The target was the addiction module antidote protein from Sphingobium.

Target sequence: MMTIELTRFDAAAYLTEAEDQADLLAEALATGDVHVITQAIGIVARAHGMTELAQETGIKRQQLYRVLGPEGNPTLGTMLKLLPALGLRMRIEAAA

Starting nanobody, numbered sequentially along the chain: EVQLVESGGGLVQAGGSLRLSCVASGITSTNILMAWYRQPPGNERDWVATIIISLLGYADSVKGRFTVSRDNAKNTLYLQMNSLEPEDTATYYCWDYWYDIWGQGTLVTVSS

Computed backbone of the complex, before any changes:
């Protein structure tokens, strides 16, 4: 029995701190798996608010759901728009 | 077709323990967020616990008593429920964020 869509997403409501969100993304990136990375970004984006994110990035809300959904593979250009709007930035570190 | 099937529910005395399982089938990629919900009789479905990769979250009412975990090799999500109370009586549902699908539920009844 589904009452409202918001009830289902409350599963990630405990993920409120920017540091926890960044740690999740770092863990996902470390896997090298695009499906894991896309899922993690999608979780953080939905926690931020997809309508707000669309306004901040200029990306249509429907397109955000598509690129961050099961068949999505966001481009580097898309990532460079999303991360700053989420309060995050990309840094490159030497592996060794 | 992606499906979730819960099992492990039953009748247990207060103070007892149960371990619920949720087997995912038809999955072709790693799903990172899965959650347990429960629906007490006559009430709404409430969030219980979530696992996101290695990050765990719990509703305040179950912290310290319930543990969520999973075995990715078996595509199985677990809920270990200890120190059960009559208020934990509910149908427990498994949910997958990525496919937005639910299992059929497994009934847990805790008697005093």

All structures and binding effects described here were predicted, not measured.

In round 1, the binder took on I32L/L33M/S54T/Y97K and was predicted to bind far less readily. In the starting design, I32 in CDR1 lay against the target's helical residues V36, Q39, A40 and I43. The binder's L33 and Y97 also met I43, while its S54 hydrogen-bonded to target E27. The variant could not be placed reliably on the target, so which contacts failed was unclear, and the starting design remained the current lead.

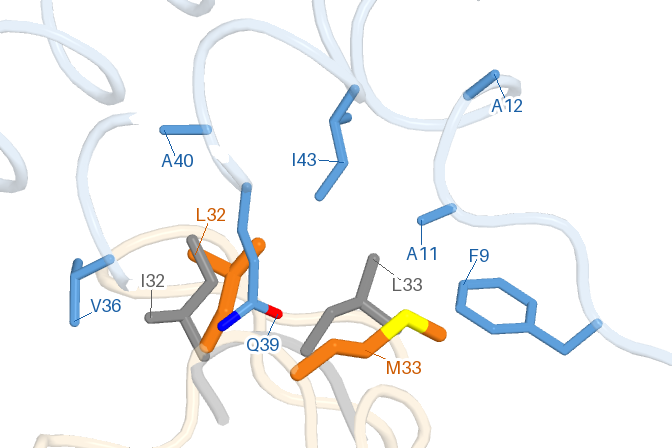
I32L and L33M near target F9, V36, Q39 and I43, with old side chains in gray, new ones in orange and target residues in blue. These views use one predicted model apiece and draw its polar contacts as dashes; a bond that most other predictions lack is treated as absent in the text.

Round 2 modified the binder through S29L/N31D/L33I/I53P, and its predicted affinity fell sharply. Binder I53, in CDR2, had rested on target L24, E27 and A28. Proline restricts the backbone and may have distorted that loop, but with four mutations and no trustworthy model of the complex, this was only a guess.

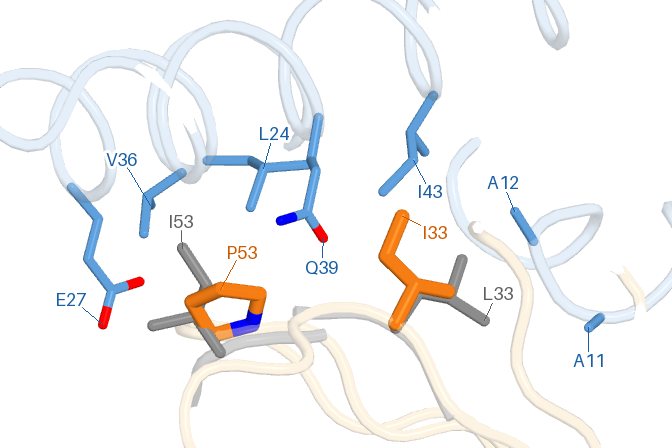
I53P and L33I, overlaid on the earlier design's pose, near target L24, E27, V36 and I43.

I32L/I53W/Y97H/W98E, in round 3, was computed to be unfavorable for binding. The larger W53 reached target T31 and V36, but its neighbor S54 lost the hydrogen bond to target E27. In CDR3, H97 gave up target F9, and E98 traded contact with target L68 and G69 for a hydrogen bond to Q39. The gains apparently did not cover the losses.

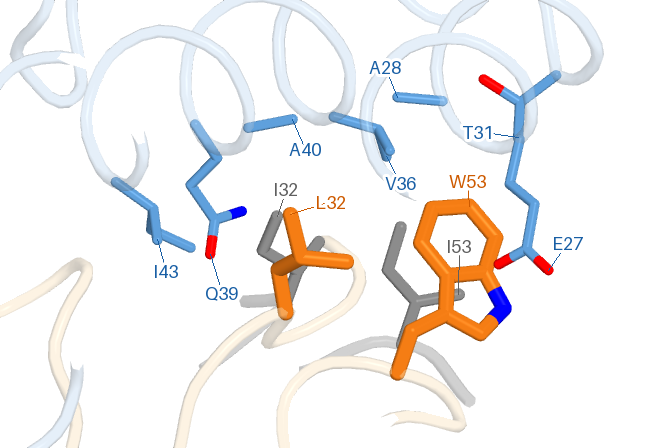
I32L and I53W among target E27, T31, V36, Q39 and I43.

Carrying I53V in round 4, the binder was expected to bind about as before. The shorter valine kept target E27, left L24 and A28, and found V36. The whole binder shifted, losing contacts with target A11 while its W98 picked up target G42 and Y65. These changes may have offset each other, and the mutation was not kept.

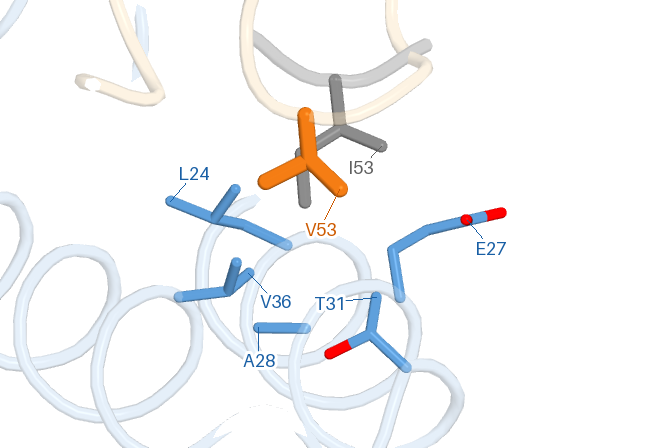
I53V beside target L24, E27, A28, T31 and V36.

Round 5 brought T30K/I52L/Y97G/W98L, and modelled affinity dropped. All four positions lost contacts as the binder moved. K30 lacked the old backbone hydrogen bond to target Q39, and L52 retained only target L24. G97 had no lasting partner, and L98 held only target Q39. No single loss could be blamed.

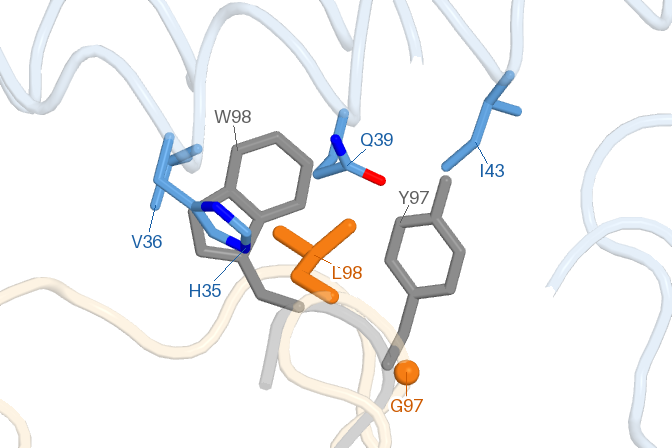
W98L and Y97G near target H35, V36, Q39 and I43, with the old binder overlaid on the new pose.

I53L, in round 6, was predicted to favor binding. Leucine kept isoleucine's contacts with target L24, E27 and A28 and added V36. Nearby, binder S54 gained a backbone hydrogen bond to target E27, and binder L55 reached target L15. Leucine is the same size as isoleucine but branches farther from the backbone, which probably suited this largely nonpolar helical surface. The variant became the current lead.

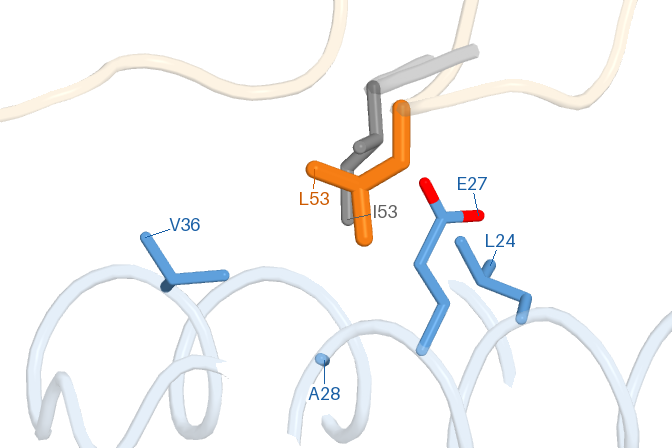
I53L with target L24, E27, A28 and V36.

With L56F added in round 7, the binder was predicted to engage the target less readily. L56 had only grazed target Y14, whereas F56 made a backbone hydrogen bond to it. However, the binder's W47 and T50 both came away from Y14, and its T30 left target V36. One new hydrogen bond seemed a poor exchange for that packing.

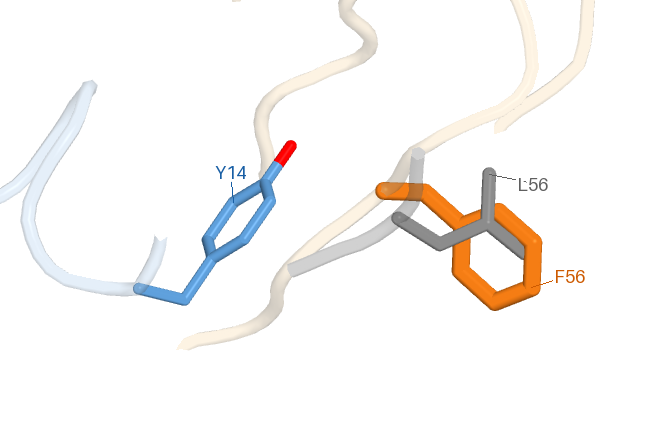
L56F next to target Y14.

Round 8 changed the current lead through T30Q/I32G/L53A/S54T, and computed affinity fell steeply. No dependable binding arrangement emerged. Binder I32 and L53 had both covered nonpolar patches that included target V36, so cutting them back to glycine and alanine plausibly removed important hydrophobic contact, although the other two mutations may have contributed.

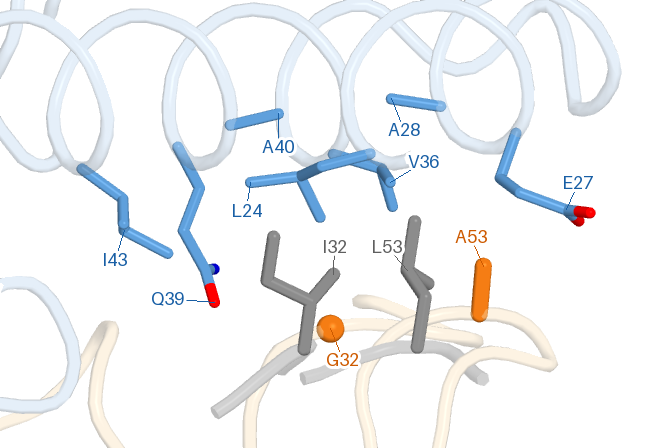
I32G and L53A near target L24, A28, V36, A40 and I43.

In round 9, I32L/L53F/L56Y/G57T was strongly unfavorable for predicted binding. L32 and F53 kept their predecessors' partners, T57 met target Y14, and Y56 made no consistent contact. The binder also shifted, gaining CDR3 contacts while its W47 and T50 lost interactions with target A11. These exchanges did not readily explain so large a drop.

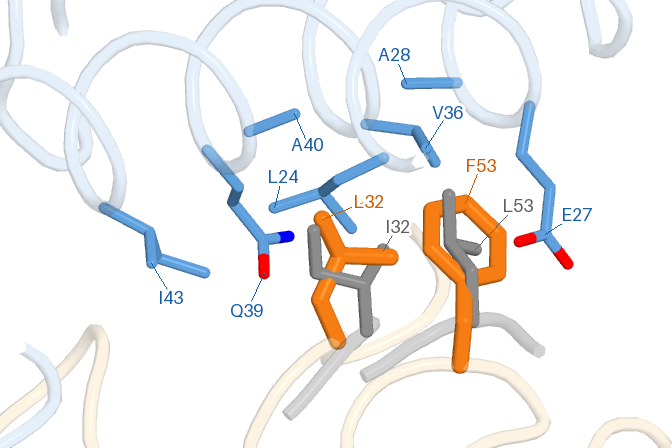
I32L and L53F among target L24, E27, V36, Q39 and I43.

Bearing L53Y/S54K/L55R/Y97W in round 10, the binder was expected to bind less readily. R55 formed a salt bridge with target E27, and W97 added target G42. But K54 lost both of serine's hydrogen bonds to E27, and Y53 touched target E27 and T31 while abandoning L24, A28 and V36. Those losses may have masked any benefit from the new charge pair.

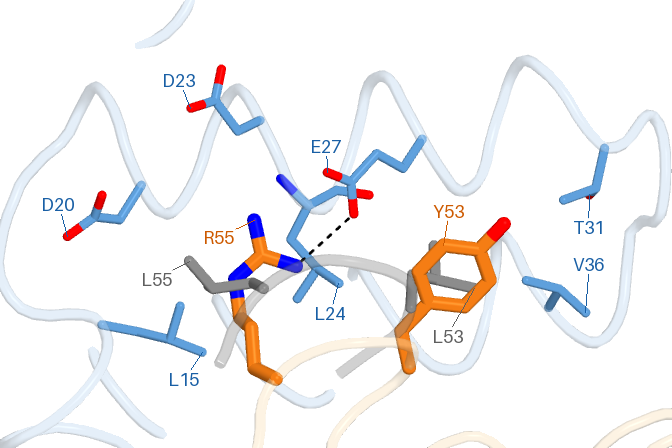
L55R and L53Y near target D20, L24, E27, T31 and V36.

Round 11 altered the binder through S29F/L55R/G57Y/W98L, and its predicted affinity rose. R55 exchanged leucine's contacts around target Y14 for L24 and a salt bridge to E27, this time with binder L53 and S54 intact. Y57 laid a ring against target F9 and Y14, where glycine had offered no side chain, and the binder's L33, T50 and I52 also gathered around F9. F29 stayed on target H35, and L98 kept target Q39 and P70.

Burying F9 and pairing with E27 plausibly outweighed lost contacts at target A11, V36 and G69, though no mutation was tested alone. All four passed into the current lead.

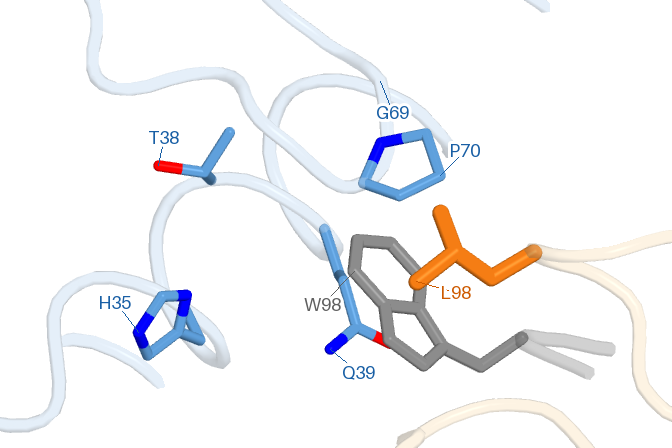
W98L beside target H35, T38, Q39, G69 and P70.

N31S/I52L/Y57W/Y97N, in round 12, was modelled as favorable for binding. L52 kept target L24 and switched from F9 to I43, while W57 presented a larger ring to target F9 and Y14. S31, like the asparagine before it, only brushed target Q39. N97 gave up tyrosine's contacts with target I43 and R46, suggesting that these were dispensable here. A better hydrophobic fit in CDR2 was one possible explanation, and the whole set was carried forward.

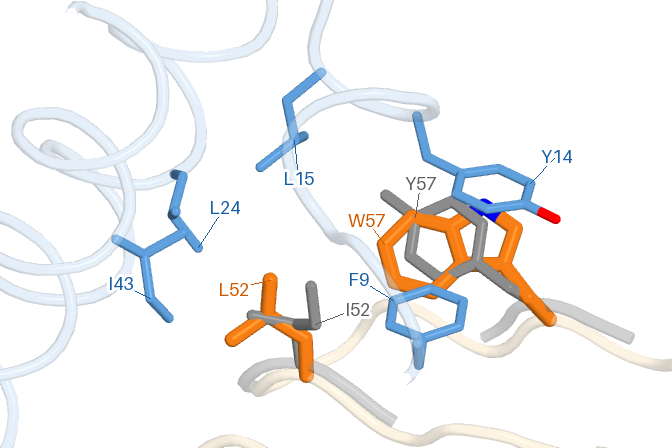
I52L and Y57W among target F9, Y14, L15, L24 and I43.

Given L98M in round 13, the binder was predicted to bind much as it had. Methionine kept target Q39 and P70 and extended to G69, while binder L53 lost target V36. The site seemed to accept either nonpolar side chain, and the current lead kept its leucine.

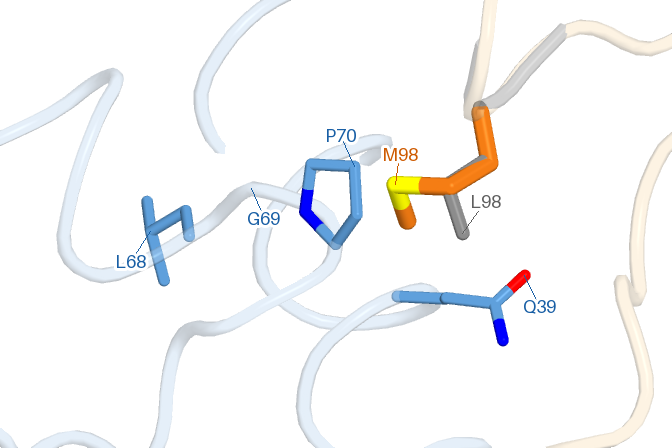
L98M near target Q39, L68, G69 and P70.

Round 14 introduced F29H/I32L/T50W/R55E, and expected affinity plunged. H29 and L32 preserved the old contacts, but E55 replaced the salt bridge to target E27 with two negative charges close together. The bulky W50 met target D10, A11 and Y14 instead of F9, and binder L33 lost target F9 and I43. Charge repulsion and disturbed packing were both likely contributors.

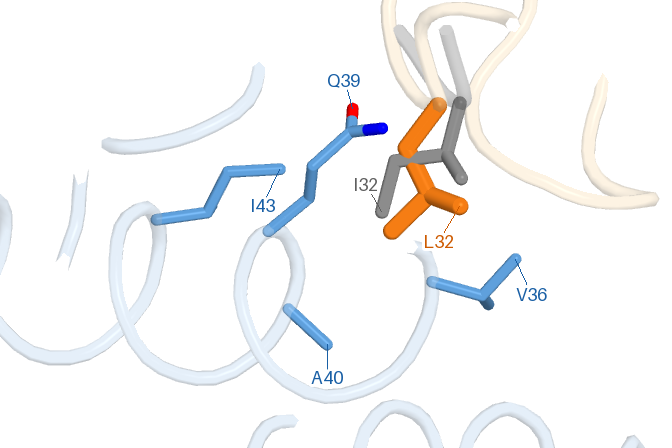
I32L against target V36, Q39, A40 and I43.

L53V, in round 15, was computed to be highly unfavorable for binding. Valine touched target E27 and T31 but no longer reached L24, A28 or V36. The effect spread to CDR1, where T30 and I32 lost their backbone hydrogen bonds to target Q39, although binder L33 and N97 formed new bonds to it. Valine had been neutral in round 4, but there it replaced the less favored isoleucine in a different background. The remodelled interface apparently depended more on leucine's reach.

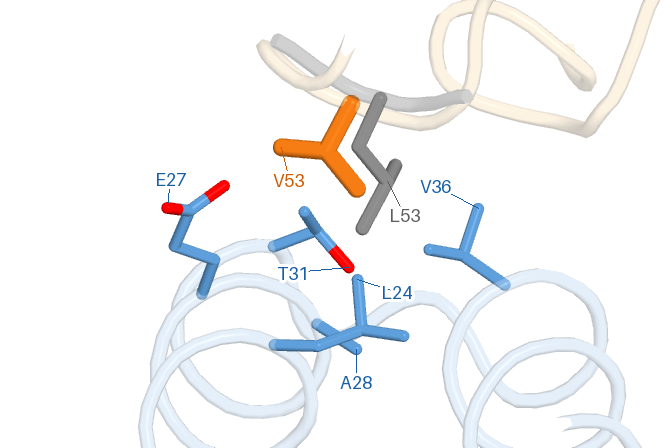
L53V with target L24, E27, A28, T31 and V36.

With I32M/L52F/L53Y/Y99N in round 16, the binder was predicted to bind much less readily. F52 spread across the target's V36, Q39, A40 and I43, the patch that binder I32 had occupied, and M32 was left without a stable contact. The larger ring may have crowded CDR1 out. Meanwhile, Y53 lost leucine's nonpolar partners and N99 let go of target P70.

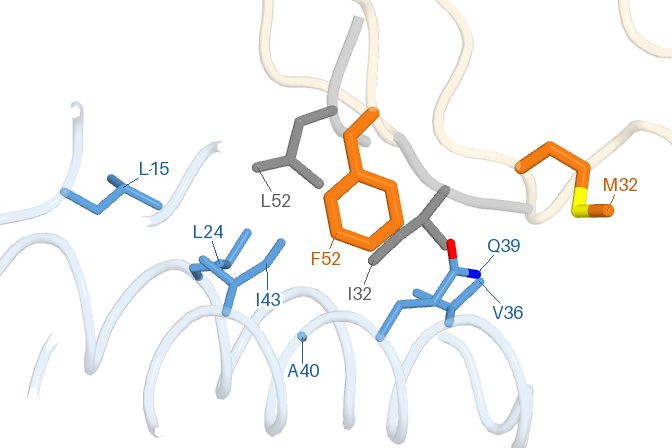
L52F and I32M among target L24, V36, Q39, A40 and I43.

Round 17 modified the binder through L33Y/L52N/S54D/Y99F, and modelled affinity fell a long way. The complex was too uncertain to show new contacts. Judging from the old ones, N52 put a polar group where leucine had met target L24 and I43, D54 brought an acid toward target E27, and Y33 added bulk near target F9. Any of these could have hurt.

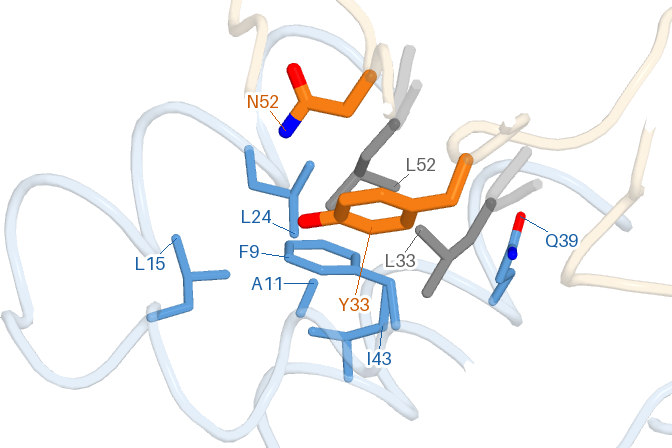
L33Y and L52N near target F9, L15, L24 and I43.

D100W, in round 18, was unfavorable for predicted binding. Binder D100 had formed a salt bridge with target R8, and tryptophan found no lasting contact in its place. The binder's W95, W102 and L33 also lost target R8, L6 and F9, respectively. The charge pair had probably helped hold that target loop against the nanobody.

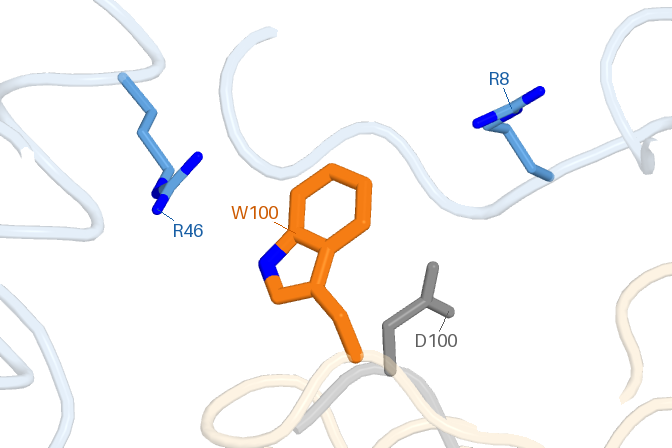
D100W with target R8 and R46.

Carrying F29V/S54V/N97E/Y99F in round 19, the binder was expected to bind less readily. V29 and F99 kept their partners, and E97 gained a salt bridge to target R46. However, V54 lost both hydrogen bonds to target E27, and neighboring binder L53 slipped off target E27 and V36. As in round 10, a new salt bridge did not appear to compensate for disrupting this part of CDR2.

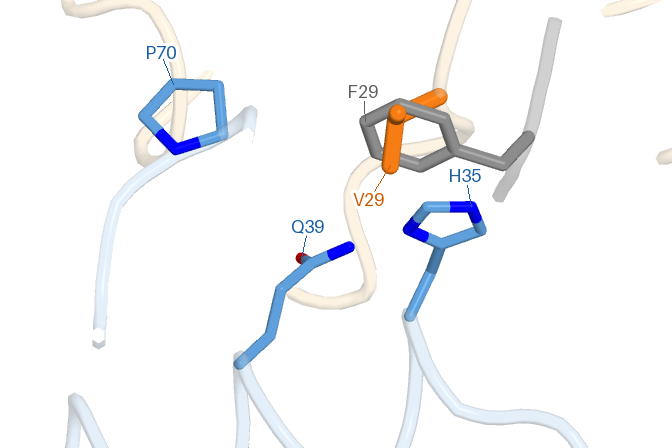
F29V near target H35, Q39 and P70.

The best design overall was the one from round 12, predicted to bind far better than the start. It differed from the starting nanobody by S29F/N31S/I52L/I53L/L55R/G57W/Y97N/W98L.

Final sequence: EVQLVESGGGLVQAGGSLRLSCVASGITFTSILMAWYRQPPGNERDWVATILLSRLWYADSVKGRFTVSRDNAKNTLYLQMNSLEPEDTATYYCWDNLYDIWGQGTLVTVSS

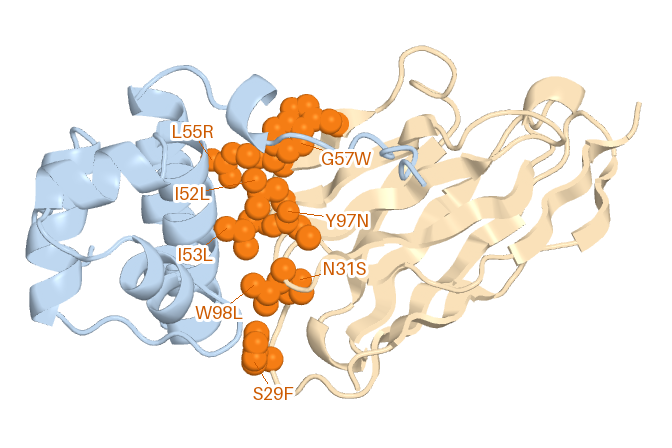
The whole final complex, with the target in pale blue, the binder in pale orange and side chains that differ from the start as orange spheres.

Against this target's helices, the predictions favored medium-sized aliphatic side chains at binder positions 32, 33, 52 and 53, together covering target L24, A28, V36, A40 and I43. Leucine at 53 had the clearest support, from single mutations. Around this core they favored well-matched polar groups: the binder's S54 and R55 for target E27, its D100 for target R8, and the CDR1 backbone for target Q39. On the target's F9 and Y14 they favored an aromatic residue at binder position 57, although the evidence for 54, 55 and 57 came only from combined mutations. Binder position 98 accepted leucine or methionine beside target P70, and 97 did not need a ring.

The predictions argued against shortening binder L53 or trading away the D100 salt bridge. Less directly, they also disfavored acids facing target E27, replacements for binder I32 or S54, a polar residue at binder position 52, and large rings at 50, 52, 53 or 56.